# Nanobody variants against a Rhodococcus SnoaL-like domain protein

The target is a SnoaL-like domain protein from Rhodococcus.

Target sequence: MSAEQNIEITKKGYAAFSAGDAEAAMEALADDIEWIIPGDSAVSGSYHGKAEVGGLWMKMAEKALATSPQHFLGDDERVVVLTHVTAGGEGWDSADVMTFRDGKVVKIQTAGDTAKFEKVFGSR

Starting nanobody, numbered sequentially along the chain: QVQLQESGGGLVQAGGSLRLSCAASGSYFFLYRFDWDRQAPGKQRELVATILPDGDTNYADSVKGRFTISRDNAKNTVYLQMNSLKPEDTAVYYCNARDVLYGRGRKGYWGQGTQVTVSS

Folding the sequences together gives this model.
């Protein structure tokens, strides 16, 4: 898949997430997705498979998490999304590093403000 | 798209038990929060129990300790075990499914309901 194709898939996923369409947002993810959230907050850790990612999204939705993607950068294997995030009355900048396989996202490494994660979602 | 069908209602004596089932069709059952709601004649619909995709549950105070919600992802089915039934539990019971992002303006899916009648 080309960088342009991977970026387009990523844009559709973010748009579906923002529209509250979890089924459409899940279409970009591989069944063996791994999503890594850094830090020591209640949402920090590794999420394996679409069911665990769905649980993460529920916790995000409970705090009204919204993302505003500003830049999509990528190649034939990865897309990095630079985004502004709001949740629980807080705001911060974040990056999501997405690894692609055959037009599906197999890994997401979030790089964000771990102090804000703890403030919004609580300690582990 | 999710279609829901409730079953297991009926007539039971006070102190008895019933198990309601909610069969869900469609893809992505694991993405859904499921609620059981009930509505008695002349009253507003009330939330009875919730089960989240991760298995966490929540209950209305009026049913805590008597009712148990559960899910079987292999069978795409949600259950409500109702024990120690009281006449006040008489209502039509509805299954409701909402995906994990439902609070962003999406509405849930409802079943047609199943009648539970508890006699004294």
């Amino acid at each position: 898949m080309s960088a342009e194709q991977n970026i387009e898939i990523t844009k559709k996923g973010y748009a579906a997430f923002s529209a509250g369409d979890a089924e459409a947002a899940m279409e970009a993810l591989a069944d063996d997705i791994e999503w890594i959230i850094p830090g020591d907050s209640a949402v920090s850790g590794s999420y394996h498979g679409k069911a665990e990612v769905g649980g993460l999204w529920m916790k995000m939705a409970e705090k009204a998490l919204a993302t505003s993607p500003q830049h999509f950068l990528g190649d034939d294997e990865r897309v990095v999304v630079l985004t502004h995030v709001t949740a629980g009355g807080e705001g911060w900048d974040s990056a999501d590093v997405m690894t692609f396989r055959d037009g599906k996202v197999v890994k997401i490494q979030t790089a964000g403000d771990t102090a804000k994660f703890e403030k919004v979602f609580g300690s582990r | 798209q999710v279609q829901l069908q409730e079953s297991g209602g009926g007539l039971v004596q006070a102190g008895g038990s019933l198990r309601l089932s909610c069969a869900a069709s469609g893809s992505y059952f694991f993405l859904y929060r499921f609620d059981w709601d009930r509505q008695a004649p002349g009253k507003q619909r009330e939330l009875v129990a919730t089960i989240l995709p991760d298995g966490d549950t929540n209950y209305a105070d009026s049913v805590k300790g008597r009712f148990t919600i559960s899910r079987d992802n292999a069978k795409n089915t949600v259950y409500l075990q109702m024990n120690s039934l009281k006449p006040e539990d008489t209502a039509v019971y509805y299954c409701n499914a909402r995906d994990v992002l439902y609070g962003r303006g999406r509405k849930g899916y409802w079943g047609q309901g199943t009648q539970v009648t508890v006699s004294s």

All structures and binding effects here are computed, and experiments might show something different.

## CDR3 position 106

R106K shortens a positive side chain in CDR3. The starting design has no reliable placement on the target, so the contacts of R106 are unknown. The variant is predicted to strengthen binding and becomes the best design so far. K106 hydrogen-bonds to the backbone of target A19 and rests against G20. Lysine may fit this turn more easily than the broader arginine.

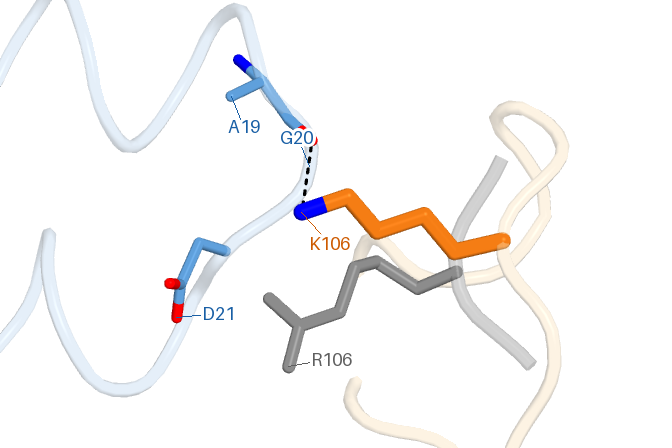
R106K beside target A19, G20 and D21, with the old side chain gray, the new one orange and target residues blue. Here and below, any dashes link polar atoms that lie close in one sampled model; the discussion ignores those that don't recur across predictions.

## CDR1 tyrosines

Y32H replaces a CDR1 tyrosine that hydrogen-bonds to target E23. Predicted binding is weaker, and the nanobody loses its defined position. Histidine may be too short to reach the glutamate.

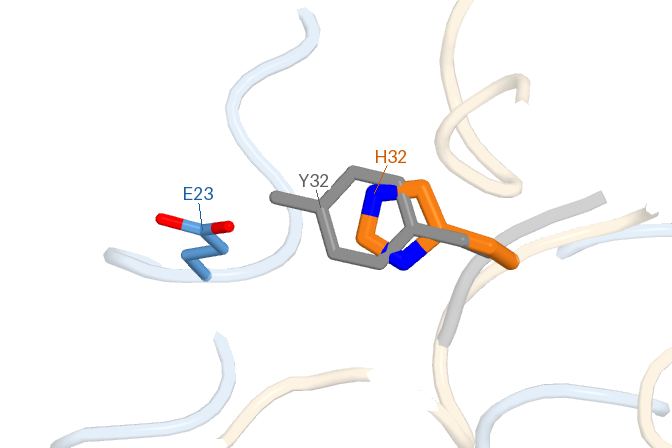
Y32H with target E23.

Y28F removes the hydroxyl from a ring that lies against target E23 and M26 and hydrogen-bonds to E27. This is expected to reduce affinity. No dependable complex emerges, suggesting that the hydrogen bond matters alongside the ring's packing.

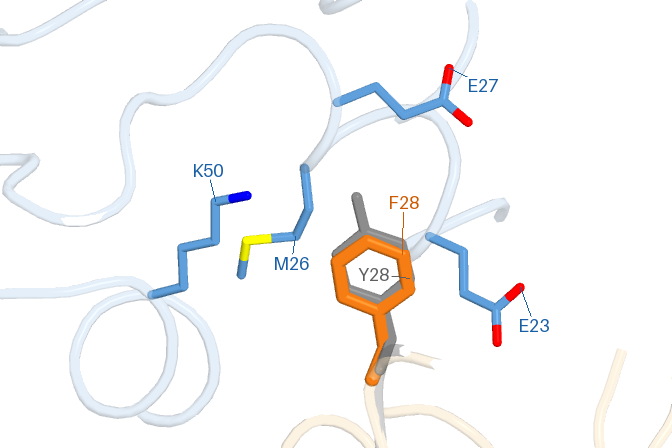
Y28F with target E23, M26, E27 and K50.

Y32R puts a positive charge in place of the tyrosine bonded to target E23. It is predicted to be very damaging, and the binding geometry becomes uncertain. Arginine could in principle pair with glutamate, but both replacements at 32 suggest that tyrosine's particular shape and reach count.

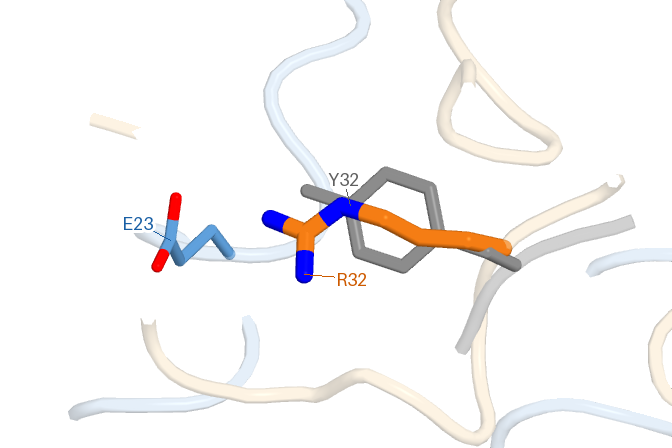
Y32R with target E23.

## The helical face and the three loops

D54W+D99N+L101F+K106N alters CDR2 and CDR3. D54 grazes target M58, while D99 contacts target A22 and bonds to its backbone, despite the like charge of D21 nearby. L101 sits against target F17, G20, A22 and W57, and K106 meets A19 and G20. The variant is expected to be a much weaker binder. It has no settled placement; larger rings may crowd the interface, but the four effects cannot be separated.

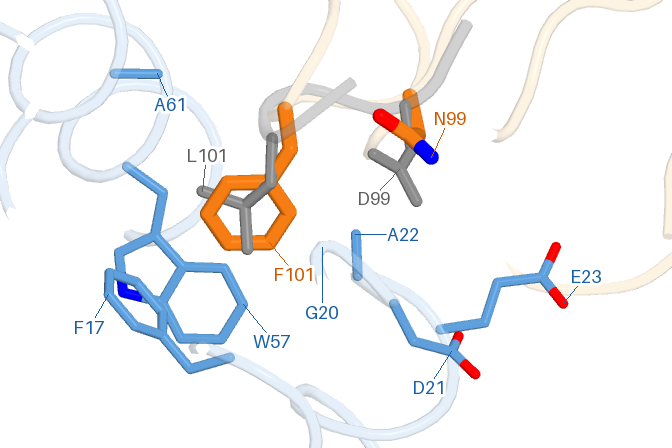
L101F and D99N with target F17, G20, D21, A22, E23, W57 and A61.

In F30L+L52H+D54E, the original F30 leans on target K50 and A51, L52 on M58, and D54 only brushes that methionine. Predicted binding is far weaker, with no clear arrangement of the partners. Losing the ring at 30 or adding polarity beside the methionine could each contribute.

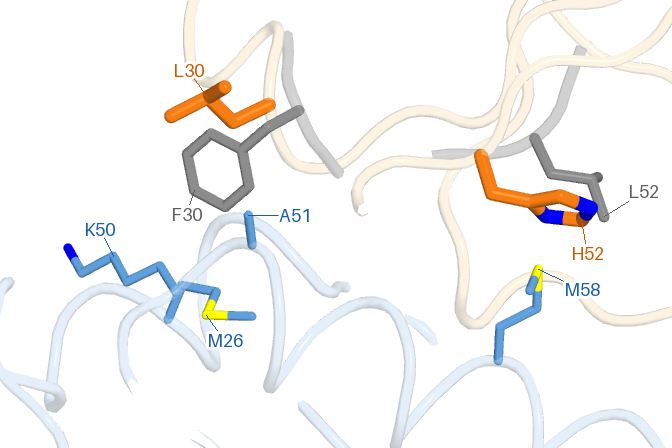
F30L and L52H with target M26, K50, A51 and M58.

V100T swaps a methyl for a hydroxyl where CDR3 meets target G54, W57 and M58. The change is predicted to weaken binding greatly and leaves the docking unresolved. Since threonine and valine are similar in size, the likely cost is burying a polar group against a nonpolar patch.

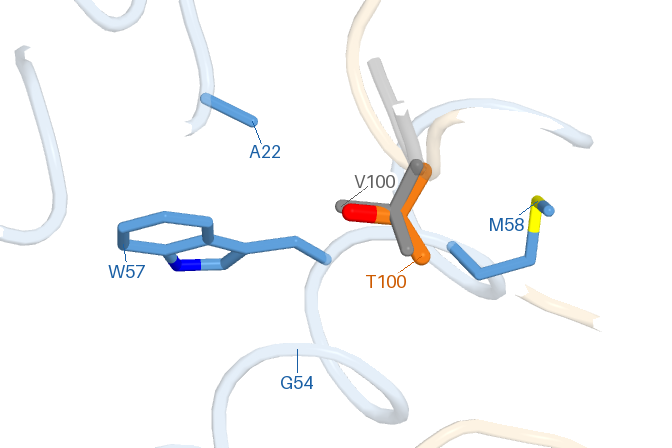
V100T with target A22, G54, W57 and M58.

L31Y enlarges a CDR1 residue nestled against target A22, E23 and M26. A large drop in affinity is expected. The model finds no convincing fit, perhaps because the space is too tight for a ring.

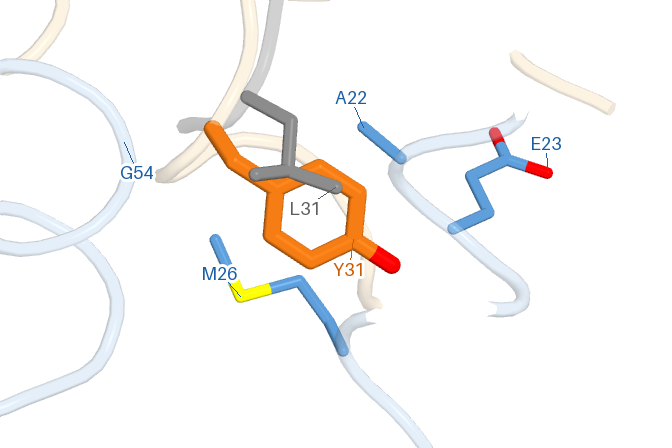
L31Y with target A22, E23, M26 and G54.

## CDR3 positions 98 to 104 and their CDR1 neighbors

R98K+G103Y+R104L changes three CDR3 residues. R98 and G103 have no lasting contact with the target, whereas R104 touches target G20 and bonds to the backbone of L65. Predicted binding is much stronger, making this the best design so far.

Y103 now lies across target A61, A64 and L65 and takes over the hydrogen bond to the L65 backbone. L104 meets target F17, and K98 makes no steady contact. Elsewhere, binder K107 gains a salt bridge to target D21, while binder L52 leaves target M58. Wider coverage of nonpolar surface probably helps, though no single change can take the credit.

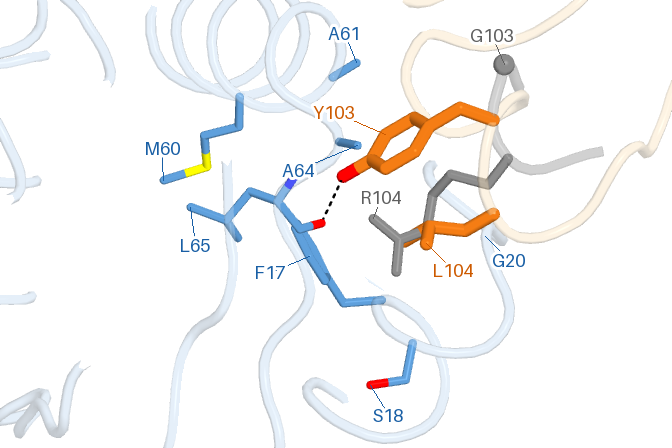
R104L and G103Y with target F17, S18, G20, M60, A61, A64 and L65.

F30I+L31W+D99F replaces the binder's contacts with target K50 and A51 (F30), with A22, E23 and M26 (L31), and with A22 and its backbone (D99). The combination is predicted to be highly damaging, and no reliable complex forms in the model. Tryptophan at 31 would fit the crowding suspected for tyrosine, but the other changes may also hurt.

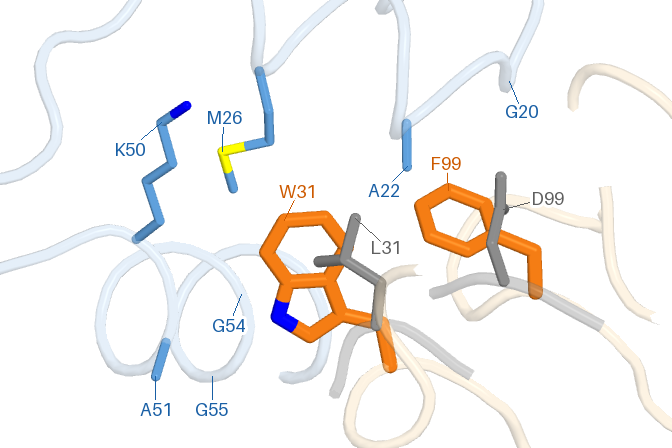
L31W and D99F with target G20, A22, M26, K50, A51, G54 and G55.

V100I adds one carbon to the valine that now touches target W57 and M58. This variant is expected to be a far weaker binder. The nanobody shifts, and I100 contacts target G20, A22, M58 and A61 but not W57. Binder F30 and P53 gain contacts, while Y28 loses its packing with target M26 and Y32 its packing with target E23. In this background, the extra bulk seems to displace the interface.

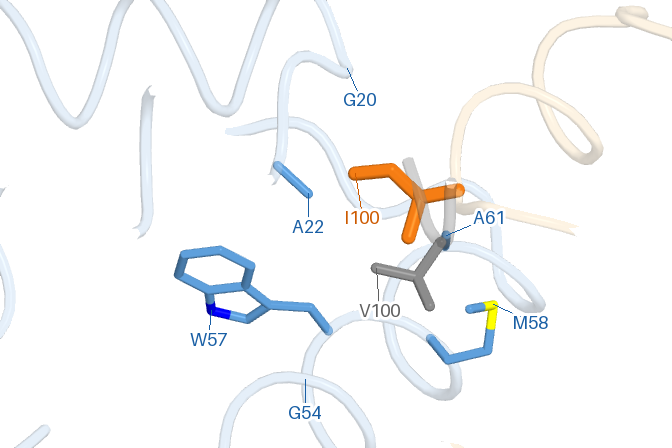
V100I with target G20, A22, G54, W57, M58 and A61.

## The rim of the interface

Y28S+D54L+L104F spans all three loops. Y28 lies along target E23, M26 and E27 and hydrogen-bonds to E27 and K50; D54 rests on target M58, and L104 on target F17. Together the changes are expected to reduce affinity.

F104 reaches target F17, G20, A61, A64 and L65, and L54 moves to target A51, E52 and G55. However, S28 only skims target E23, and binder Y32 loses that glutamate, although binder S27 gains a hydrogen bond to it. The added contacts apparently fail to offset the lost tyrosine interactions.

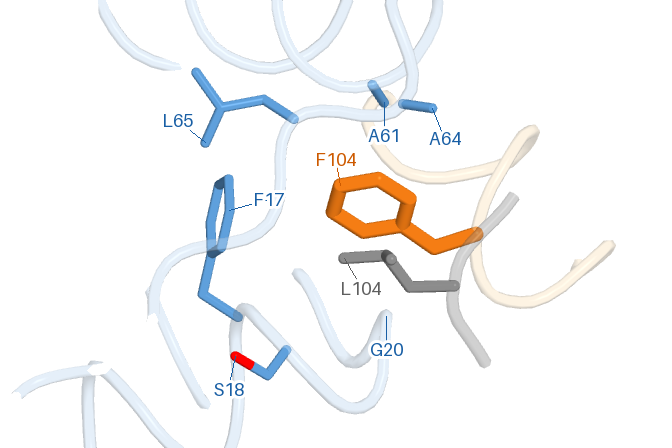
L104F with target F17, S18, G20, A61, A64 and L65.

## CDR3 core positions and surrounding residues

D99N+V100L+L104N alters the residues facing target A22 (D99), W57 and M58 (V100), and F17 (L104). Predicted binding is much weaker, with no trustworthy placement. Removing the negative charge near target D21 does not rescue this combination, which also reshapes position 100 and makes 104 polar.

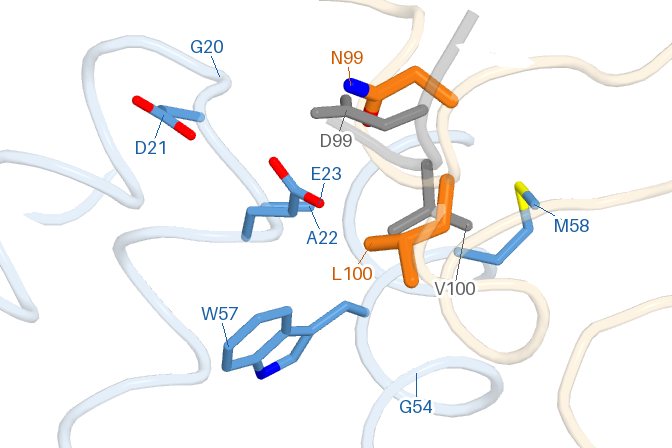
V100L and D99N with target G20, D21, A22, E23, G54, W57 and M58.

R33T+L52T+D56N+V100I revisits the valine against target W57 and M58, along with CDR1 and CDR2 residues that make no consistent target contact. It is expected to enhance affinity and becomes the best design so far.

I100 keeps target W57 and M58 and adds G54. T52 lightly touches target M58, T33 and N56 make no steady contact, and binder K107 settles against target D21. Because V100I alone is predicted to be very damaging, the accompanying changes evidently matter. Smaller side chains at 33 and 52 might make room, but the contacts do not show how.

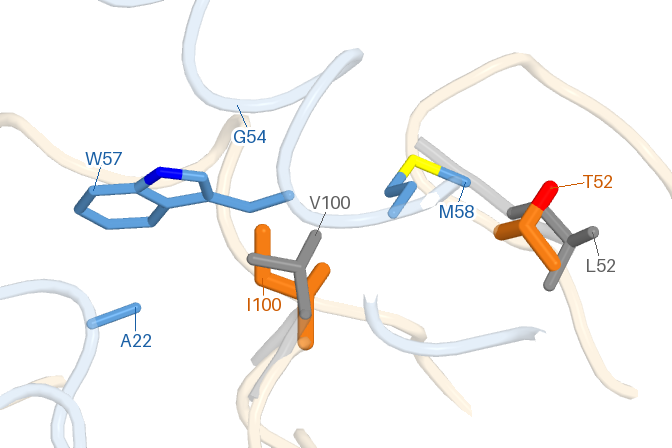
V100I and L52T with target A22, G54, W57 and M58.

F30A+I100V+Y103F trims three side chains. F30 contacts target K50 and A51, and I100 contacts target G54, W57 and M58. Y103 covers target A61, A64 and L65 and bonds to the L65 backbone. The variant is predicted to weaken binding sharply, and its position on the target is uncertain. Lost packing and the missing hydroxyl are plausible causes, though none is tested alone.

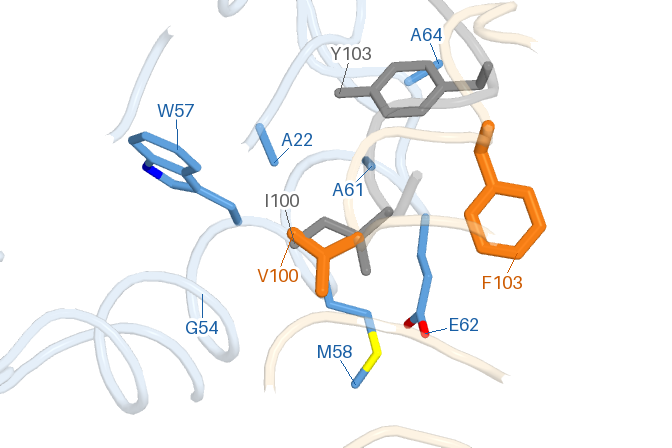
I100V and Y103F with target A22, G54, W57, M58, A61, E62 and A64.

## The whole interface

The best design overall carries R33T+L52T+D56N+R98K+V100I+G103Y+R104L+R106K. It has a confidently modelled interface and is expected to be a much stronger binder than the start.

Final sequence: QVQLQESGGGLVQAGGSLRLSCAASGSYFFLYTFDWDRQAPGKQRELVATITPDGNTNYADSVKGRFTISRDNAKNTVYLQMNSLKPEDTAVYYCNAKDILYYLGKKGYWGQGTQVTVSS

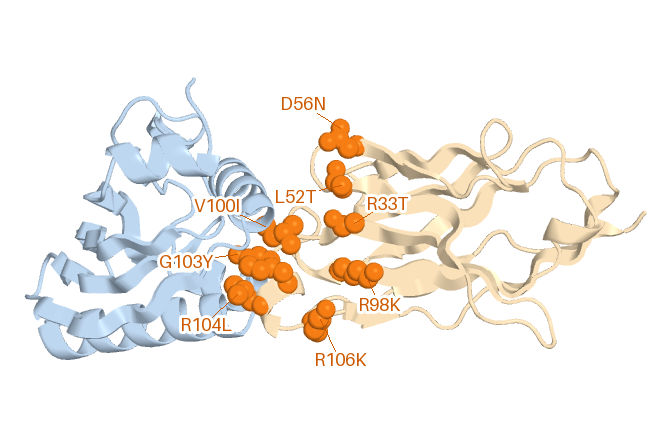
The final complex, with the target pale blue, the binder pale orange and side chains that differ from the start as orange spheres.

The predictions favor nonpolar CDR3 side chains on the target's helical face: I100 against G54, W57 and M58, L101 against F17 and W57, and L104 against F17 and S18. Binder Y103 adds both packing and a hydrogen bond at the target's A64–L65 loop, while binder D99 bonds to the backbone of target A22. In CDR1, they favor tyrosines at 28 and 32 for target E27, K50 and E23, a compact leucine at 31, and keeping F30 against target K50 and A51.

They argue against replacing either CDR1 tyrosine, putting a large ring at 31, or making position 100 polar. Isoleucine at 100 is favored only alongside the changes at 33, 52 and 56, so even one added carbon has to be judged with its surroundings.